The starting design is a 70-residue helical minibinder that sits mainly against the loops of its target, a gamma-glutamylcyclotransferase from Pseudomonadota.

Target sequence: MTTPTELPPHIPCGCPLVAVYGTLRRGGSNDIRRWQSDVRWLGHCRLPGQLYDLGHYPGLILDGSCKVLAEVYELTPRLERELDRVEEVWPVDIGEYAKRIIDVELLPLDGGDPRPVQVLVYEAQPAGVHERALIDDDDWLGWWTRQER

Starting binder: SAEFDRLEAAVEAAGDPEFLARYRQVAERTLRAAREHGIADPFAVFINTVGKSGNPYSYRIARIYRRLQQ

The two are predicted to dock like this:
């Protein structure tokens, strides 16, 4: 027990896929390729919820109200650990996002038939979206890029 | 601790209420985690946390700390 910084163990969620809707998307400020350059992109899905504007990044509440555009990637325990750090869920859970595993329909990049899968999603917590503006667009990155001009 | 107090003062001096709120949120959660897990050096864990974050306010805290060390 001599490490300068002892962290709680990282425990993967057991889900082999992640769906990202915000800054982790291709071209976003935290583009998922920064955390694993050879990450496998599988396609898209629609997340059942509402986007909120949290300033420079979004929050999604999975309330079923809209169909939020997300990119689906293969998830390894190593990538999950990096994403948990990026989203501040581990080693310290700051309470802004919670990990959820939900059922979605994967729309494959290769043009194959849509199929049901489970994905990890980082859902915003209700306190973090309190009094924040709704985003009236299912595509956060497209919306955000138009704002940044 | 003196380390947390010094960093908080530098963050507060930036004059952005959301930035200060982020510092306090991450610091409070880090101290809670340290008590729960018996972590001896909560400040080191705090710096590790903000230094690996994708959040712009957390990243800014890490930049400020680096400058205080220079």
């Amino acid at each position: 027990m001599t490490t300068p910084t002892e962290l709680p163990p990282h425990i993967p969620c057991g889900c082999p896929l992640v769906a990202v809707y915000g800054t982790l998307r291709r071209g976003g400020s935290n583009d998922i390729r920064r955390w694993q350059s050879d990450v496998r992109w599988l396609g898209h899905c629609r997340l059942p919820g509402q986007l909120y504007d949290l300033g420079h990044y979004p929050g999604l509440i999975l309330d079923g109200s809209c169909k939020v555009l997300a990119e689906v990637y293969e998830l390894t325990p190593r990538l999950e650990r990096e994403l948990d750090r990026v989203e501040e869920v581990w080693p310290v859970d700051i309470g802004e996002y919670a990990k959820r595993i939900i059922d979605v329909e994967l729309l494959p990049l290769d043009g194959g038939d849509p199929r049901p899968v489970q994905v990890l999603v980082y859902e915003a917590q209700p306190a973090g979206v309190h009094e924040r503006a709704l985003i009236d667009d299912d595509d956060w990155l497209g919306w955000w890029t138009r704002q940044e001009r | 601790s003196a380390e947390f107090d010094r960093l908080e003062a530098a963050v507060e001096a930036a004059g952005d209420p959301e930035f200060l709120a982020r510092y306090r949120q991450v610091a409070e959660r880090t101290l809670r985690a340290a008590r729960e897990h018996g972590i001896a050096d909560p400040f080191a864990v705090f710096i590790n946390t903000v230094g690996k974050s994708g959040n712009p306010y957390s990243y800014r805290i890490a930049r400020i700390y680096r400058r205080l060390q220079q």

The binder's second helix runs along target Val92, Asp93 and Ile94, and forms salt bridges to target Glu88, Glu96 and Arg132. Its third helix meets the target's N-terminal stretch and Arg85, while the following loop and the start of the fourth helix reach target Asn30, Tyr57, Val86 and Glu88. All structures and outcomes here come from comparing computed models, not from measurement.

## Round 1: R29L

Binder Arg29, in the second helix, hydrogen-bonds to the backbone of target Asp93 and rests against Ile94. Is predicted binding stronger or weaker with leucine here?

Much weaker. The variant has no reliable modelled placement, so its contacts cannot tell us why. The starting design remains the running best.

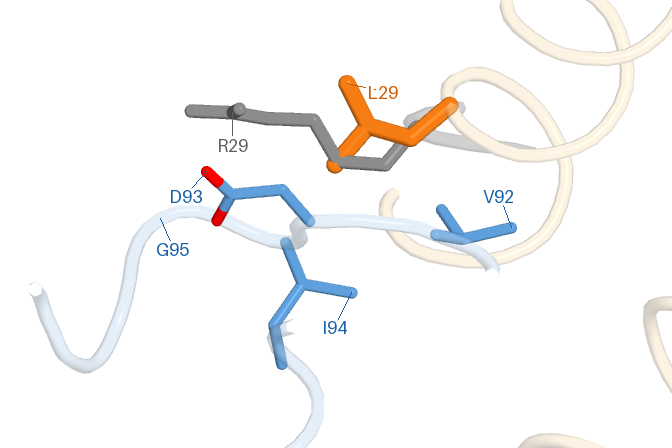
R29L is shown with the old side chain in gray, the new one in orange, and target Val92, Asp93, Ile94 and Gly95 in blue. Here and below, any dashes link polar atoms that lie close in one sampled model; the discussion ignores those that don't recur across predictions.

## Round 2: N55H

Binder Asn55, in a loop, lies against target Tyr57 and hydrogen-bonds to it. How would you characterise the effect of histidine?

Very unfavourable: predicted binding suffers badly, and no dependable pose emerges. The larger ring may be unable to reproduce the fit of the compact amide, and Asn55 stays.

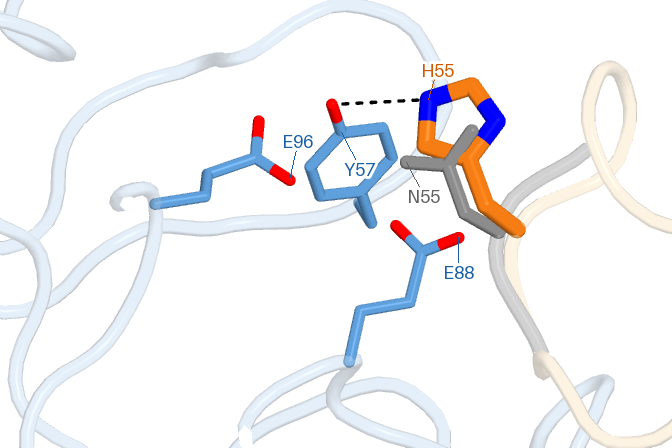
N55H is shown with target Tyr57, Glu88 and Glu96.

## Round 3: R29F

If phenylalanine replaces binder Arg29, beside target Asp93 and Ile94, is the modelled complex more or less stable?

Far less stable, again without a trustworthy placement. Together with leucine, this suggests that bulky hydrophobic groups fit poorly here. The running best is unchanged.

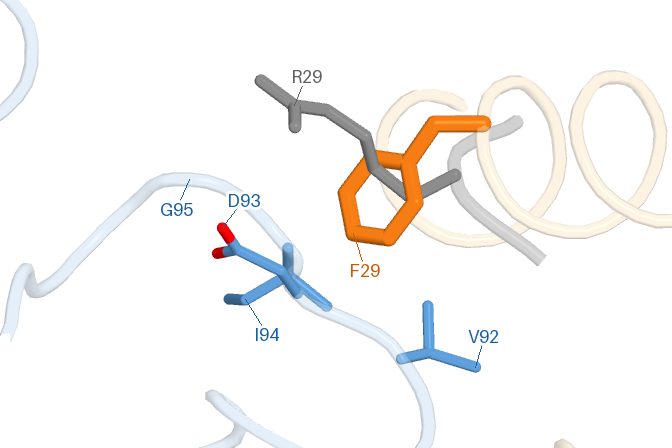
R29F is laid onto the earlier design's pose, beside target Val92, Asp93, Ile94 and Gly95.

## Round 4: Y59Q

Binder Tyr59, in the fourth helix, has no lasting contact with the target. Would you rate glutamine as positive, negative or null for affinity?

Strongly positive in the prediction, and Y59Q joins the running best. Gln59 only grazes target Asn30, which hardly explains so large a gain. Removing the ring may let the neighbouring binder loop settle against the target.

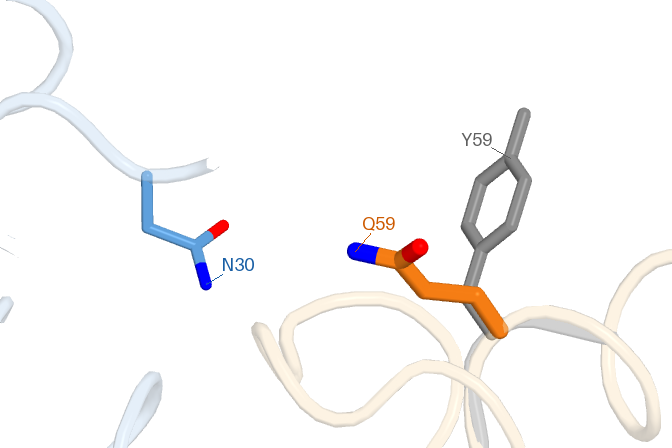
Y59Q is shown with target Asn30.

## Round 5: K52L

Binder Lys52, in the third helix, leans on target Arg85. Might a leucine variant be expected to bind more poorly?

Yes, poorer binding is expected, so lysine stays. Leu52 still meets Arg85, and binder Gln25 gains packing against target Ile94, so the contacts do not explain the loss. A wholly nonpolar group may be a poor neighbour for the charged arginine.

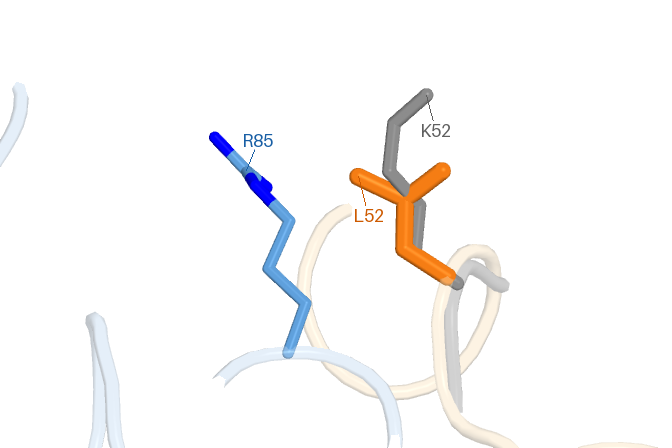
K52L is shown with target Arg85.

## Round 6: R29A

Alanine trims away the binder Arg29 side chain that reaches target Asp93 and Ile94. Which word fits the predicted binding, stronger or weaker?

Stronger, and R29A is carried forward. Ala29 gives up the hydrogen bond but still touches Ile94. A small, helix-favouring residue probably fits beside this target loop better than leucine or phenylalanine, although those were tried without Y59Q.

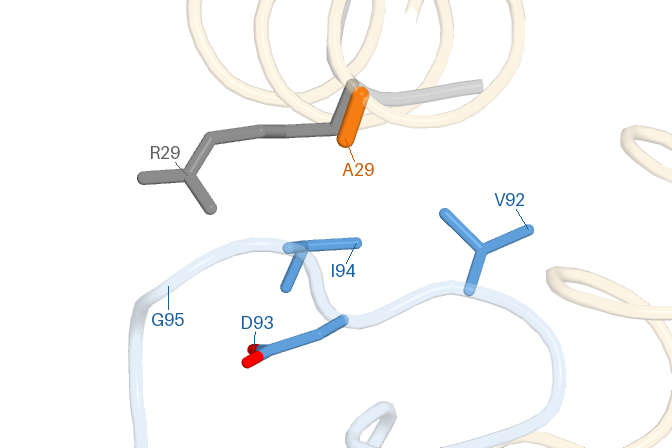
R29A is shown with target Val92, Asp93, Ile94 and Gly95.

## Round 7: I39H

Binder Ile39, in a loop, just brushes target Glu6. What does histidine here do to binding?

Predicted binding suffers, and the replacement is dropped. His39 hydrogen-bonds to the backbone of Glu6 and meets target Leu7, but binder His37 loses its contact with target Pro8. The new interactions may come at the cost of a better existing arrangement.

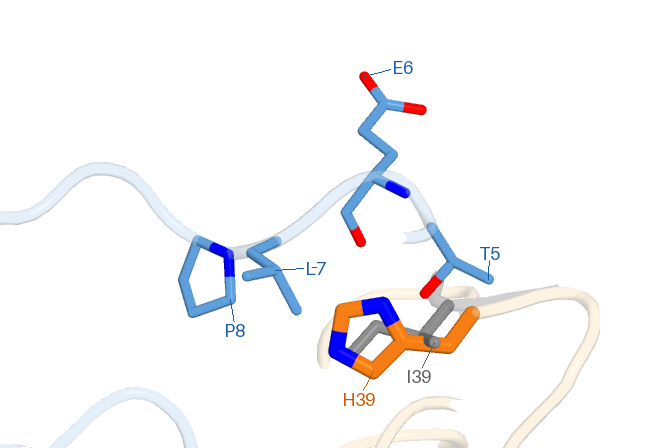
I39H is shown with target Thr5, Glu6, Leu7 and Pro8.

## Round 8: E28A

Binder Glu28 lies in the second helix without consistently touching the target. With alanine in its place, is the complex more or less stable?

About equally stable in the model. Ala28 makes no regular contact either, which probably explains the indifference. The running best keeps glutamate.

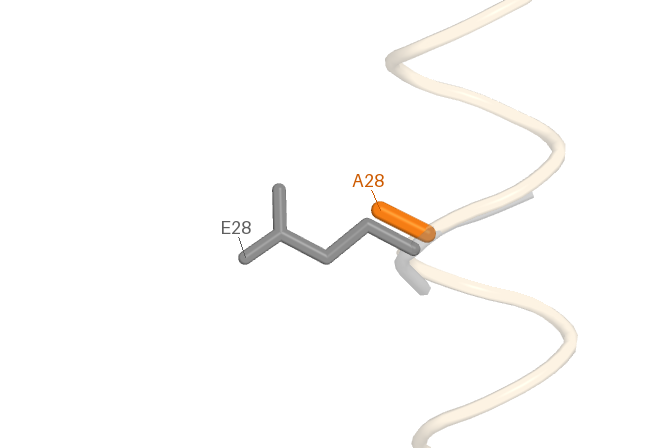
E28A is shown with no target residue near enough to draw.

## Round 9: K52Y

Tyrosine takes the place of binder Lys52 against target Arg85. Is that positive, negative or null for predicted affinity?

Null, most likely, and lysine is retained. Tyr52 also rests on Arg85. The position seems to accept bulk and to need no positive charge, and unlike leucine, tyrosine offers a polar group.

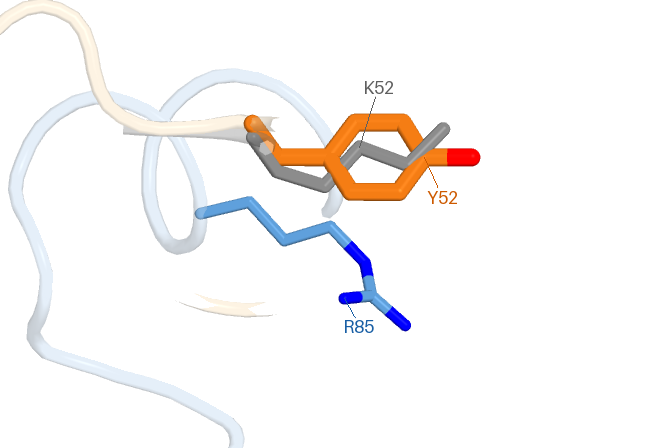
K52Y is shown with target Arg85.

## Round 10: A33L

Binder Ala33, in the second helix, scarcely reaches target Val92. Should we expect poorer binding with leucine?

No, it is predicted to bind better, and A33L enters the running best. Leu33 nestles against target Pro8 and Val92, and binder Thr49 now meets Val92 too. The longer side chain probably fills a hydrophobic gap that alanine leaves open.

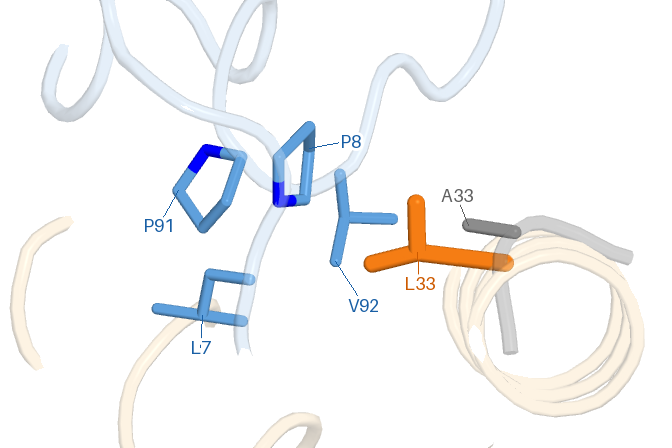
A33L is shown with target Leu7, Pro8, Pro91 and Val92.

## Round 11: L33M

Methionine replaces binder Leu33, which spans target Pro8 and Val92. Does predicted binding become stronger or weaker?

Neither; it is about equal, so leucine stays. Met33 lightly touches target Leu7, Pro8, Pro91 and Val92, while binder Thr49 loses its contact with Val92. Broader, lighter hydrophobic contact may make up for leucine's closer fit.

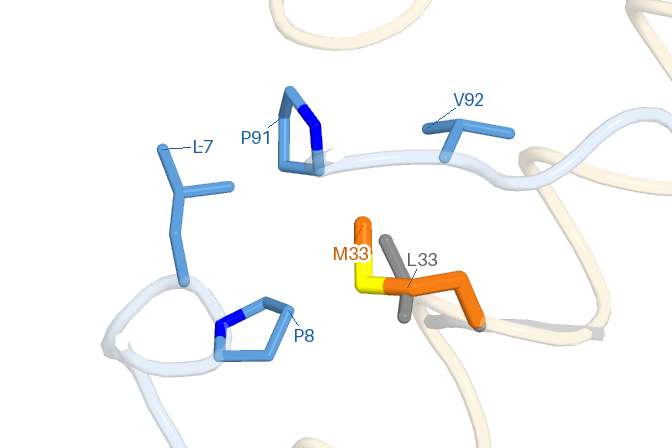
L33M is shown with target Leu7, Pro8, Pro91 and Val92.

## Round 12: K52T

Binder Lys52, alongside target Arg85, becomes the shorter threonine. How would you describe the effect?

Neutral: predicted binding is essentially unaltered, and the replacement is not kept. Thr52 maintains the contact with Arg85, suggesting that a short polar side chain serves as well as a long one.

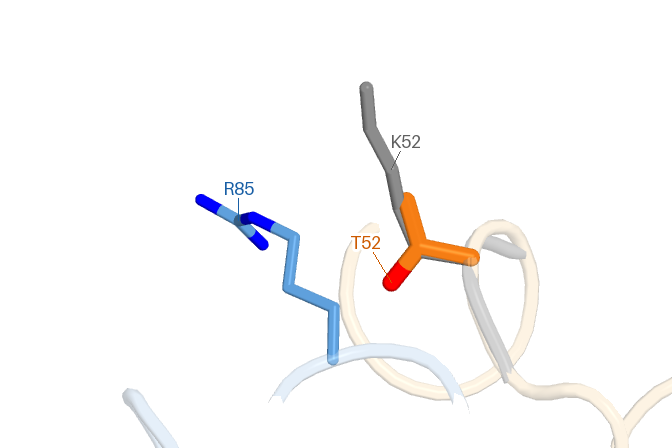
K52T is shown with target Arg85.

## Round 13: T30F

Binder Thr30, in the second helix, sits against target Val92. If phenylalanine goes in, does the complex gain or lose stability?

It is predicted to lose a great deal, so threonine stays. Phe30 still meets Val92, but binder Thr49 shifts from Val92 to target Pro91, and binder Gln25 stops packing against target Ile94. The ring probably crowds an already close fit.

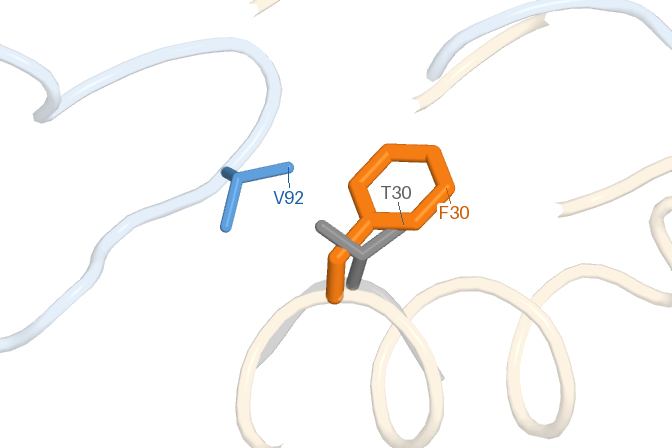
T30F is shown with target Val92.

## Round 14: G38T

Binder Gly38, in a loop, makes glancing contact with target Thr5. Does threonine count as positive, negative or null for affinity?

Null, according to the prediction, and glycine remains. Binder Thr38 has no persistent target contact, so this position appears peripheral.

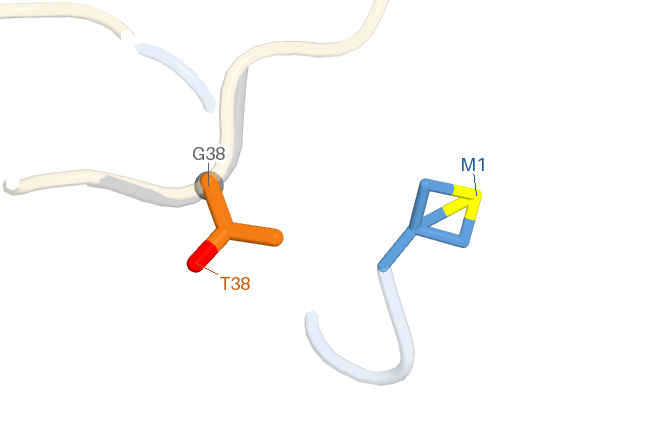
G38T is shown with target Met1.

## Round 15: T49R

Binder Thr49, in the third helix, rests against target Val92. Might arginine here make for a poorer binder?

Yes, far poorer binding is expected, and threonine is kept. Arg49 touches Val92 and target Glu88, forming a salt bridge with the latter. However, binder Leu33 loses its packing with Val92, as does binder Gln25 with target Ile94. The long side chain seems to disrupt more than its charge pairing repays.

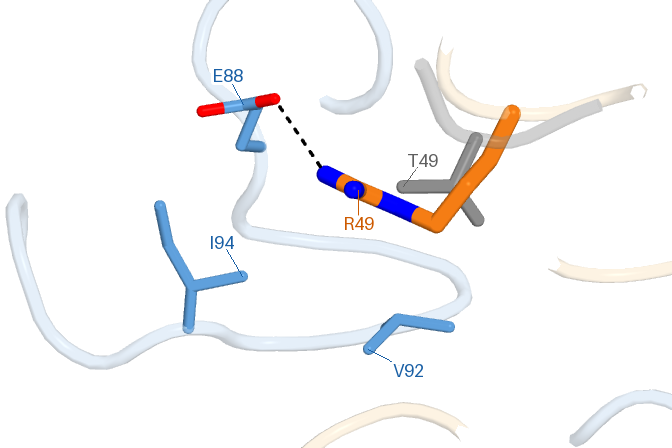
T49R is shown with target Glu88, Val92 and Ile94.

## Round 16: Q59K

Binder Gln59, which skims target Asn30, becomes lysine. Would you call the predicted binding stronger or weaker?

Neither, and glutamine stays. Lys59 hydrogen-bonds to Asn30 but brings its positive charge near target Arg34, and the two effects may cancel. Both flexible polar residues appear to suit this position better than tyrosine.

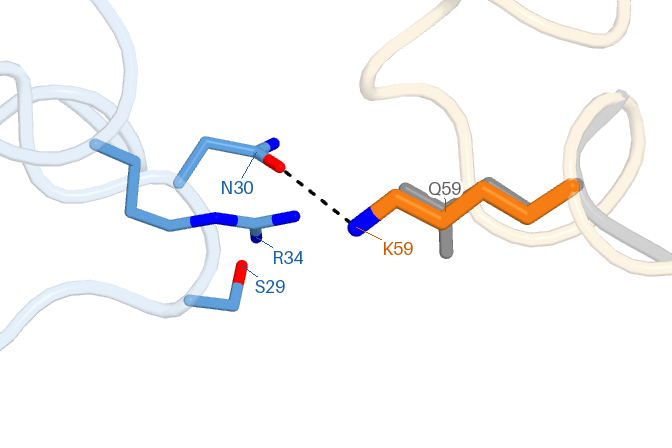
Q59K is shown with target Ser29, Asn30 and Arg34.

## Round 17: K52Q

Glutamine replaces binder Lys52 next to target Arg85. What effect on binding would you expect?

Predicted binding is about the same, and lysine stays. Gln52 lies against Arg85 and adds a hydrogen bond to it, with no clear benefit. Every tolerated residue here carries a polar group, which may matter more than any particular bond.

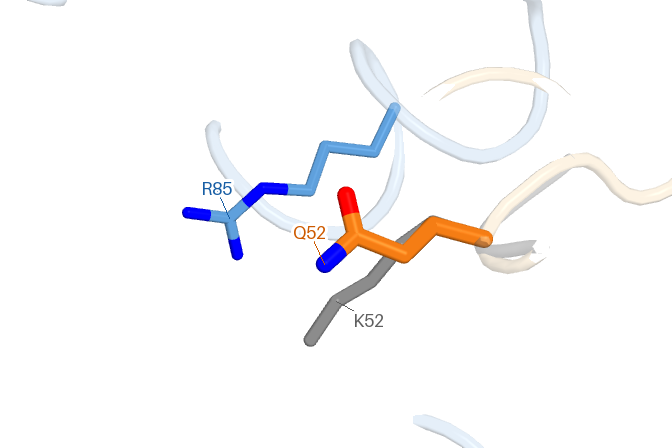
K52Q is shown with target Arg85.

## The resulting design

The overall best carries Y59Q, R29A and A33L. It is predicted to bind far better than the starting design, and its interface is modelled with confidence.

Final binder: SAEFDRLEAAVEAAGDPEFLARYRQVAEATLRLAREHGIADPFAVFINTVGKSGNPYSQRIARIYRRLQQ

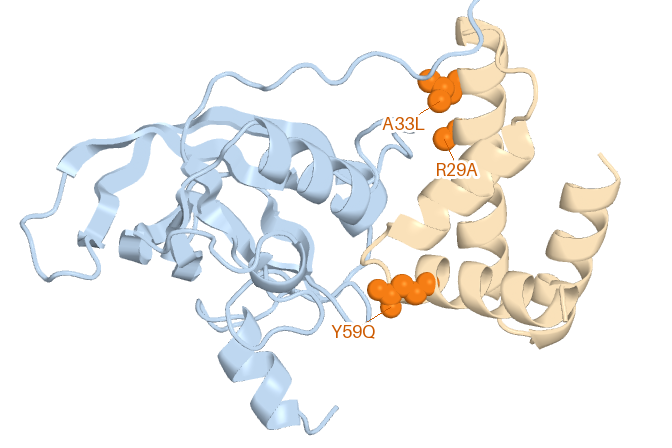
The whole final complex is shown with the target in pale blue, the binder in pale orange, and the side chains that differ from the start as orange spheres.

## What this target wants

The predictions favour a close fit around target Val92 and Ile94, with side chains sized to the space. On the binder, that means Gln25, Val26 and a small alanine at 29 against Ile94, and compact threonines at 30 and 49 against Val92. Binder position 33 suits leucine or methionine, reaching towards target Pro8 alongside binder His37, while binder Val45 meets target Leu7.

The favoured design also keeps a polar network. Binder Glu18 pairs with target Arg132, and binder Arg22 with target Glu88 and Glu96. Binder Ser53 and Ser58 hydrogen-bond to target Glu88, the backbone of binder Gly54 bonds to target Asn30 and Val86, and binder Asn55 and Pro56 hold target Tyr57. Of these, only Asn55 is varied here, so the importance of the others is inferred from the structure. Nearby, the predictions favour glutamine or lysine at binder position 59 and a side chain with a polar group at 52.

In the binder, they argue against leucine or phenylalanine at 29, phenylalanine at 30, arginine at 49, histidine at 39 or 55, leucine at 52 and tyrosine at 59. In these models, preserving the surrounding packing appears to be worth more than adding a hydrogen bond or salt bridge that disturbs it.